The target is a DUF86 domain-containing protein from Pseudomonadota.

Target sequence: MTLKTSNRLPDYLDHMRQAIADAQTFTEGMSPADFMQDRRTQQAVVMSLIVLGEAATKVMDQFPDFAASHAEIPWRNMRGMRNRIAHGYFDINLEVVWDTVQTALPALKNQLGALRPN

Starting minibinder sequence: PPPSPVAVEFLAYMILLRMPRGSIGLLGSPRFQELAREFAARIEAEGEDFTDEDEEEFRRRLA

Co-folded model of the target and the binder:
């Protein structure tokens, strides 16, 4: 039984935008060396990436036509990254996590900022 | 259709996530980038997620 009674697409897109903003805020002012020494920030950033991928998954599952019409957004790759983090969290390459936040997330943020859910 | 640059970038990071430290330098490898574009395009065309088998294929072909 589904309890969905309203269009949740704007909510999921906002969750994606917030996850990106959080990851950027958490790492603001840090060097890569700072990040590698800060387990609390590492965990917060990893969680933000998981939230991002989960929200992307919800869009894909519940609004597949929207996802298909915006192929510039890497829906499947975000889900894939979330899955890889969830199944190997303790062994992930934190250097790559850092670089994802610094280089890939700004590009994604720009793409998400251009979307119109209606 | 060609995969978006953002999609290629995310796939590249997804692959590197489980590789040893220092592997981030592979982003500068033309061979790595060529494979990343190929696999990103394949994911879009087939509509299937990147699997462990895909990762093994990528690594084998990178070598």
């Amino acid at each position: 039984m589904t309890l969905k009674t309203s269009n949740r697409l704007p909510d999921y897109l906002d969750h994606m935008r917030q996850a990106i903003a959080d990851a950027q805020t958490f790492t603001e002012g840090m060097s890569p060396a700072d990040f590698m020494q800060d387990r609390r920030t590492q965990q917060a950033v990893v969680m933000s990436l998981i939230v991002l991928g989960e929200a992307a998954t919800k869009v894909m599952d519940q609004f597949p036509d929207f996802a298909a019409s915006h192929a510039e957004i890497p829906w499947r790759n975000m889900r894939g990254m979330r899955n890889r983090i969830a199944h190997g969290y303790f062994d992930i390459n934190l250097e790559v996590v850092w670089d994802t936040v610094q280089t890939a997330l700004p590009a994604l943020k720009n793409q998400l900022g251009a979307l119109r859910p209606n | 259709p060609p995969p978006s640059p953002v999609a290629v970038e995310f796939l590249a990071y997804m692959i590197l996530l489980r590789m040893p430290r220092g592997s981030i330098g592979l982003l500068g490898s033309p061979r790595f980038q060529e494979l990343a574009r190929e696999f990103a395009a394949r994911i879009e065309a087939e509509g299937e997620d990147f699997t462990d088998e895909d990762e093994e294929e990528f690594r084998r072909r990178l070598a």

All structures and binding outcomes here are computed predictions, and none comes from an experiment.

Q: Binder Arg21, in a loop, only grazes target Met36, Asn93, Leu94 and Glu95. What does R21P do?

A: Predicted affinity is about the same, so the starting sequence remains the working design. Proline still brushes target Asn93 and Glu95, and the arginine probably contributes little here.

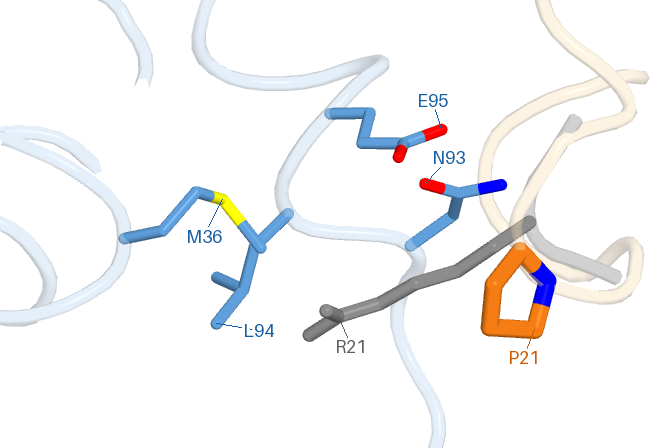
R21P is shown near target Met36, Asn93, Leu94 and Glu95, with the old side chain gray, the new one orange and target residues blue. Dashes in these pictures mark polar contacts in a single prediction; the text counts only contacts that most of the models share.

Q: Arg18, in the binder's first helix, rests against target Arg84, placing two positive charges together. How does R18G fare?

A: The candidate performs about equally in silico and is set aside. Glycine hardly reaches target Arg84, so relief from repulsion may be offset by lost packing.

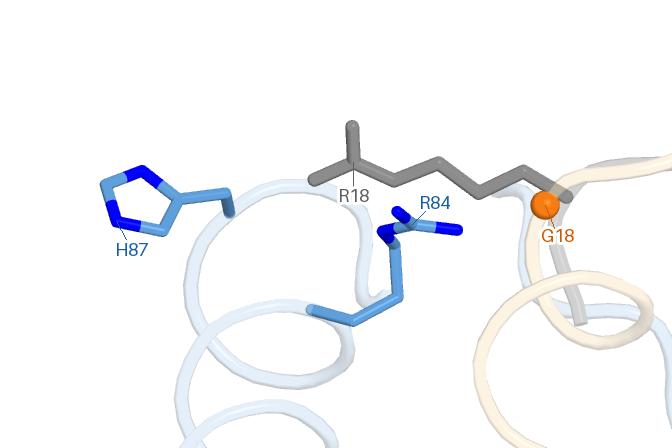
R18G is shown beside target Arg84 and His87.

Q: Ala7, also in the first helix, hydrogen-bonds through its backbone to target Asn77. What happens with A7W?

A: The candidate is predicted to bind more weakly and is dropped. Tryptophan keeps the bond and lies against target Pro74 and Asn77, but binder Ile43 loses contact with target Arg76. The bulky ring may shift how the binder sits.

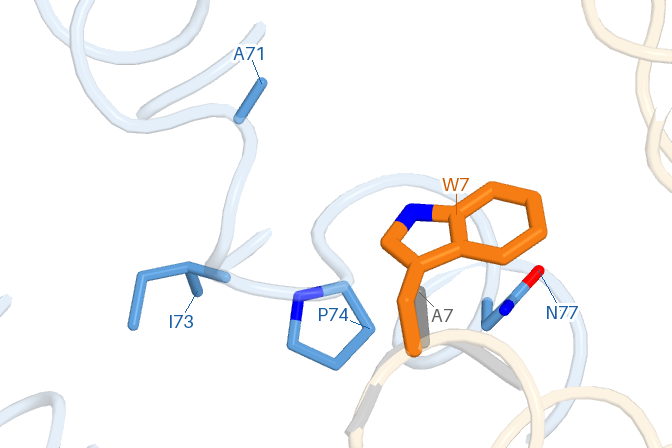
A7W is shown among target Ala71, Ile73, Pro74 and Asn77.

Q: Back at binder Arg21, with its glancing contacts around target Glu95, what comes of R21H?

A: The prediction scarcely moves, and arginine stays. Histidine makes no lasting target contact, again suggesting that this side chain matters little in the starting design.

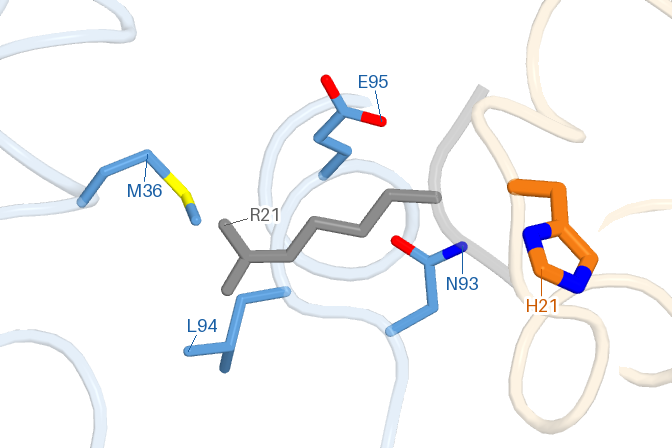
R21H is shown near target Met36, Asn93, Leu94 and Glu95.

Q: Ile24, in the binder's second helix, sits against target Val96 and Asp99. What is the effect of I24R?

A: Predicted affinity falls, so isoleucine stays. Arginine touches target Glu95 and forms a salt bridge with Asp99, but leaves Val96, while binder Tyr13 loses its hydrogen bond to that aspartate. The charge pair apparently cannot repay these losses.

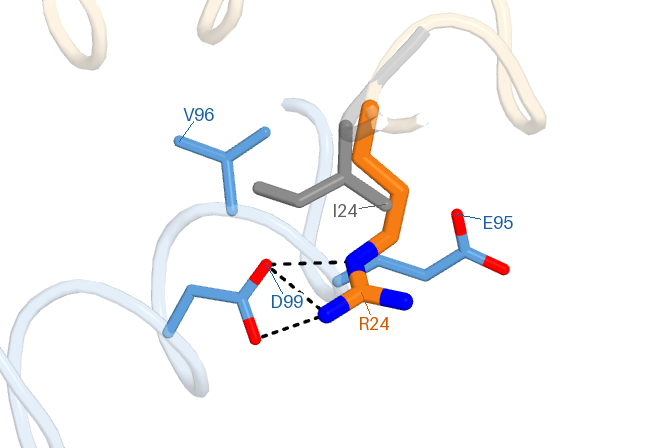
I24R is shown with target Glu95, Val96 and Asp99.

Q: Phe50, in a binder loop, just brushes target Arg84. Where does F50E lead?

A: The modelled interface deteriorates sharply, and the mutation is discarded. No reliable bound arrangement emerges. So faint a contact cannot explain this; perhaps the ring supports the binder's own fold.

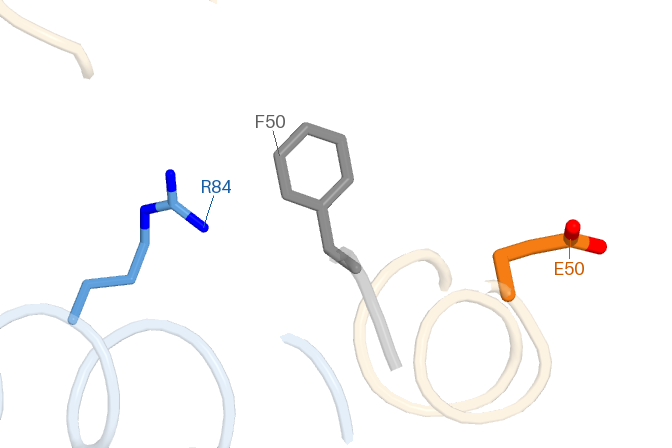
F50E, laid onto the earlier design's pose, is shown near target Arg84.

Q: Its loop neighbour Asp49 forms a salt bridge with target Arg79. What follows from D49G?

A: This mutation is expected to hurt greatly and is rejected. The binder can no longer be placed with confidence. Glycine removes the charge and adds flexibility, either of which could unsettle the loop.

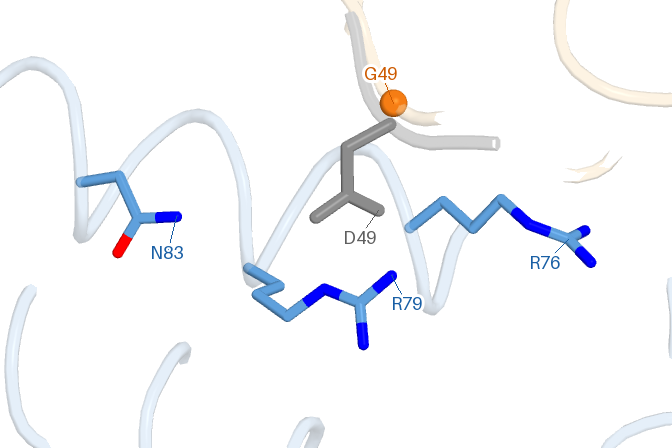
D49G is shown with target Arg76, Arg79 and Asn83.

Q: And D49E, which gives target Arg79 a longer acidic partner?

A: The candidate underperforms in silico, so aspartate stays. Glutamate keeps the salt bridge and also leans on target Arg79. Charge alone seems insufficient, and the shorter side chain may suit the spacing better.

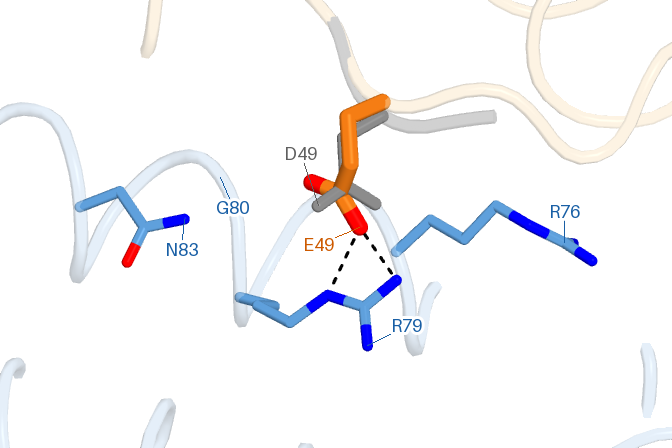
D49E is shown with target Arg76, Arg79, Gly80 and Asn83.

Q: In the binder's loops, Ser4 touches target Glu72 and hydrogen-bonds to its backbone, while the Pro20 backbone bonds to target Asn93. What does S4Y+P20T do?

A: Predicted affinity falls steeply, and neither mutation is kept. The model settles on no dependable binding position. Losing serine's bond or proline's rigidity could be responsible, but their effects cannot be separated.

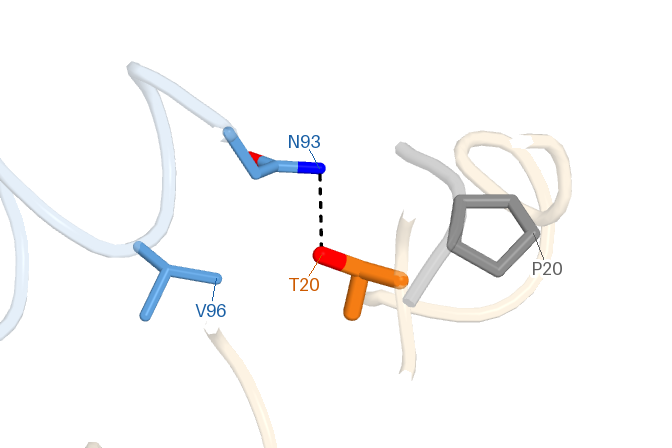
P20T is shown near target Asn93 and Val96.

Q: Met14, in the binder's first helix, lies against target Gly80, Met81 and Arg84. How does M14L compare?

A: It is predicted to bind more tightly and becomes the working design. Leucine keeps those contacts and adds target Asn77, which binder Leu11 now touches too. A branched, less flexible hydrophobic side chain may settle more readily against this target helix.

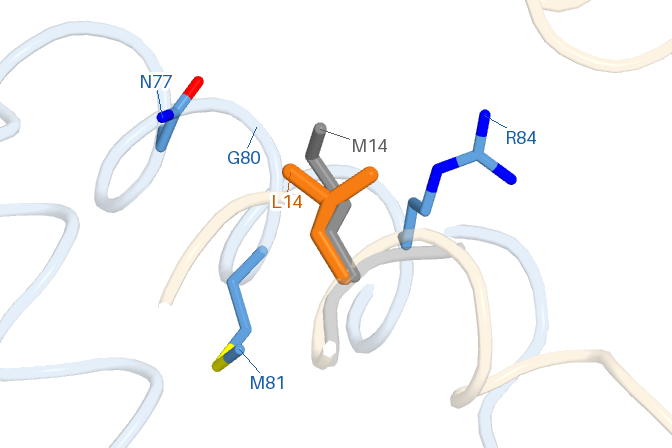
M14L is shown with target Asn77, Gly80, Met81 and Arg84.

Q: Glu9, on the same binder helix, touches target Ala104. What happens when E9R reverses its charge?

A: Predicted affinity rises, and E9R joins M14L in the working design. Arginine contacts target Thr103 and Ala104 and forms a salt bridge with Asp99, while binder Tyr13 gains a hydrogen bond to that aspartate's backbone. Complementing the target's negative charge is the likely benefit.

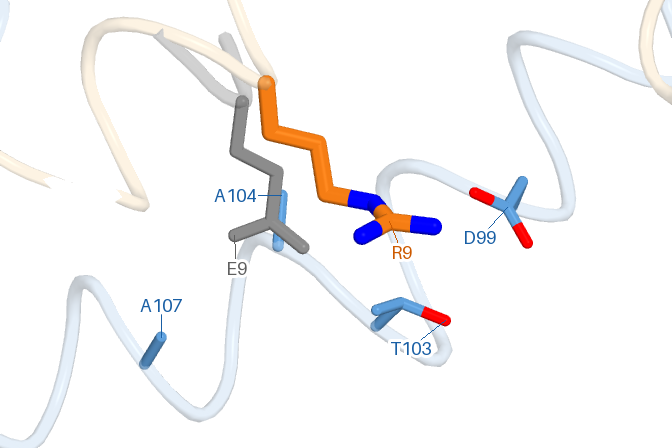
E9R is shown with target Asp99, Thr103, Ala104 and Ala107.

Q: Ser23, in the working design's second helix, hydrogen-bonds to target Asn93. What about S23N?

A: The candidate is predicted to bind far more weakly, so serine stays. Asparagine loses the bond and merely skims target Glu95, and binder Ile24 parts from target Asp99. This spot probably favors a short polar group.

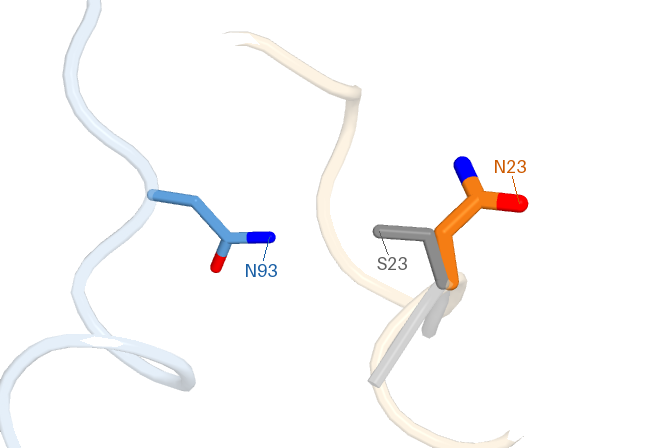
S23N is shown beside target Asn93.

Q: In the first helix, binder Tyr13 contacts target Met81, Val96, Thr100 and Ala104 and hydrogen-bonds to Asp99. Binder Leu14 meets target Asn77, Gly80, Met81 and Arg84. How does Y13H+L14W fare?

A: It underperforms badly in silico and is dropped. Histidine keeps a bond to target Asp99 but loses the one to its backbone, along with the Met81 and Ala104 contacts. Tryptophan bonds to the target's Gly80 backbone but leaves Asn77. Reduced packing by histidine, crowding by tryptophan, or both may be to blame.

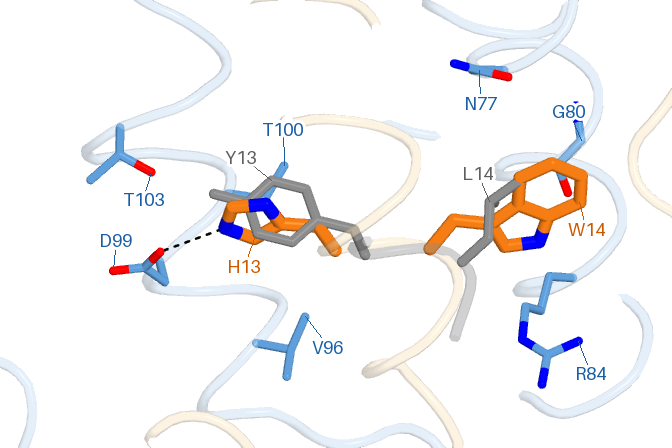
Y13H+L14W is shown with target Asn77, Gly80, Arg84, Val96, Asp99, Thr100 and Thr103.

Q: Binder Phe10, in the first helix, nestles among target Pro74, Asn77, Met78, Met81, Thr100, Ala104 and Leu108. What does F10L do?

A: Predicted affinity holds roughly steady, and the working design keeps phenylalanine. Leucine reaches only target Pro74 and Asn77. However, binder Val6 picks up target Ala104 and Leu108, and binder Asp52 pairs with target Arg84, which may compensate.

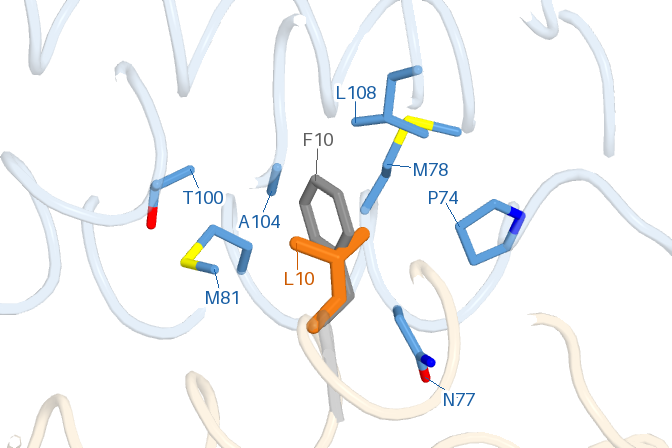
F10L is shown among target Pro74, Asn77, Met78, Met81, Thr100, Ala104 and Leu108.

Q: Binder Arg21 now forms a salt bridge with target Glu95, while Leu27, in the binder's second helix, grazes target Asp99. What comes of R21K+L27Y?

A: The modelled interface deteriorates, and the pair is discarded. Lysine only brushes target Asn93 and Glu95, tyrosine finds no stable partner, and binder Arg9 loses its bridge to target Asp99. The lost charge pairs may explain this, though neither mutation is tested alone.

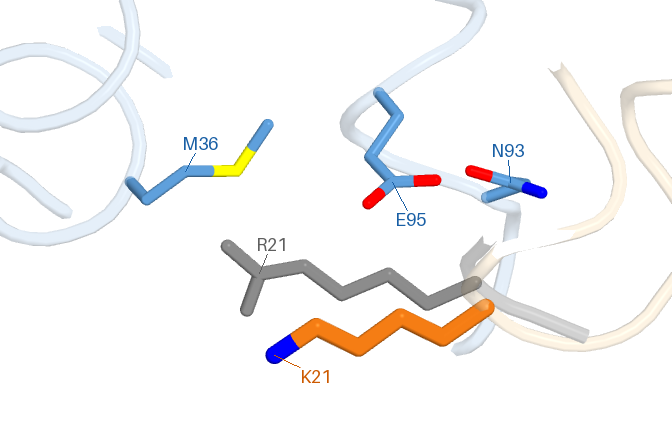
R21K is shown near target Met36, Asn93 and Glu95.

Q: Ile15, in the binder's first helix, makes no consistent target contact, and Ile43, in its third, rests on target Arg76. What is the effect of I15V+I43V?

A: The candidate outperforms the working design in silico and replaces it. Binder Val15 stays off the target and Val43 still meets target Arg76. Binder Leu11 and Leu17 gain contacts with target Asn77 and Arg84, respectively. Smaller side chains may let the helices settle differently, but the contacts offer no clear explanation, and neither mutation can take sole credit.

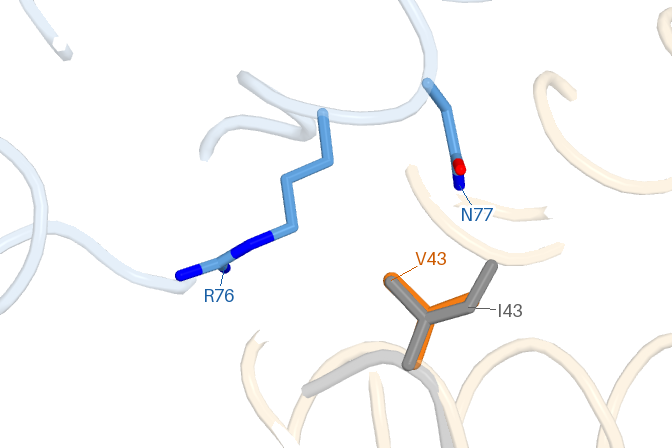
I43V is shown with target Arg76 and Asn77.

Q: Binder Leu16, in the first helix, bonds through its backbone to target Asn93, and binder Ile24 lies against target Glu95, Val96 and Asp99. Where does L16N+I24L lead?

A: Predicted affinity falls a long way, and both mutations are rejected. Both positions keep their contacts, leaving the result unexplained at the interface. A polar asparagine or a differently branched leucine might disturb the binder's internal packing.

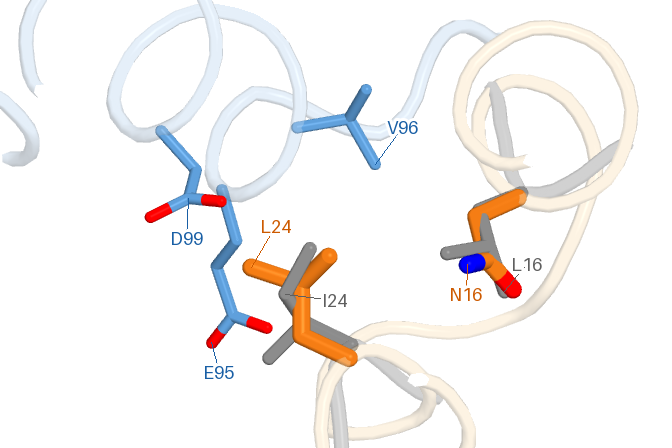
L16N+I24L is shown with target Glu95, Val96 and Asp99.

Q: Met19, in a binder loop, also hydrogen-bonds through its backbone to target Asn93. What happens with M19Y?

A: The mutation is expected to hurt, so methionine stays. Tyrosine keeps the bond, while target Arg84 loses binder Leu17 and gains binder Phe50 and Asp52. These shifts reveal no clear cause, though the ring may fit the loop less well.

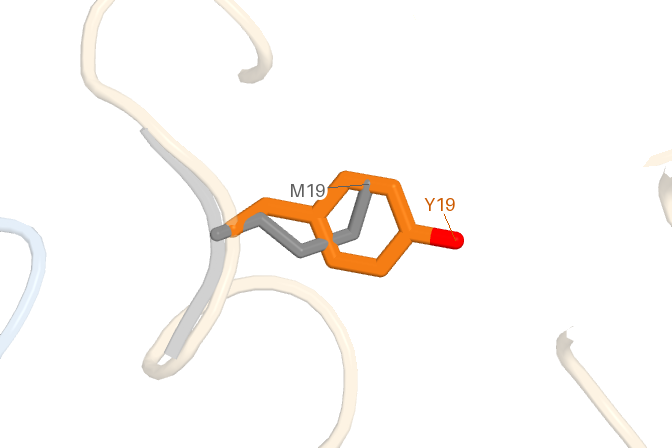
M19Y is shown with no target residue close enough to be drawn.

The best design overall carries E9R+M14L+I15V+I43V and is predicted to bind far more tightly than the start.

Final sequence: PPPSPVAVRFLAYLVLLRMPRGSIGLLGSPRFQELAREFAARVEAEGEDFTDEDEEEFRRRLA

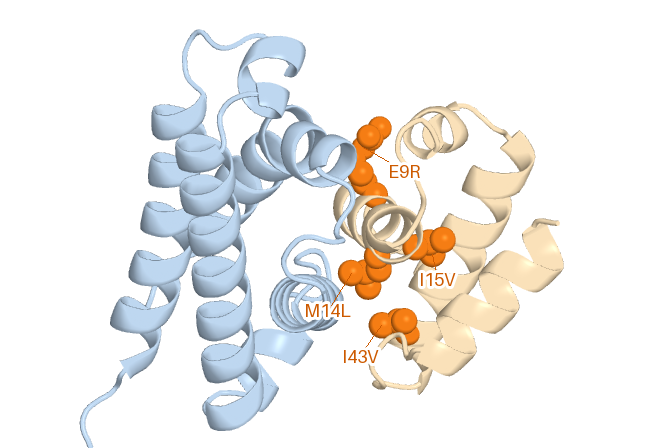
The final complex is shown with the target pale blue, the binder pale orange and the side chains of E9R+M14L+I15V+I43V as orange spheres.

The predictions favor a binder whose first helix lays Val6, Phe10, Tyr13, Leu14 and Leu17 across the target's hydrophobic surface around Pro74, Met81, Val96 and Ala104. On that helix they prefer leucine to methionine at position 14, tolerate leucine at 10, and reward arginine at 9, opposite target Asp99. Elsewhere in the binder, they favor Ser23 for bonding to target Asn93, hydrophobic Ile24 against target Val96, the short acid Asp49 facing target Arg79, and valines at 15 and 43 as a pair. Binder positions 18 and 21 tolerate the single mutations tried in the starting design.

The predictions argue against large rings at binder positions 7 and 19, asparagine at 23, arginine at 24, removing or lengthening the acid at 49, and replacing Phe50 with an acid. They also disfavor S4Y+P20T, Y13H+L14W, R21K+L27Y and L16N+I24L, without showing which member of each pair is responsible.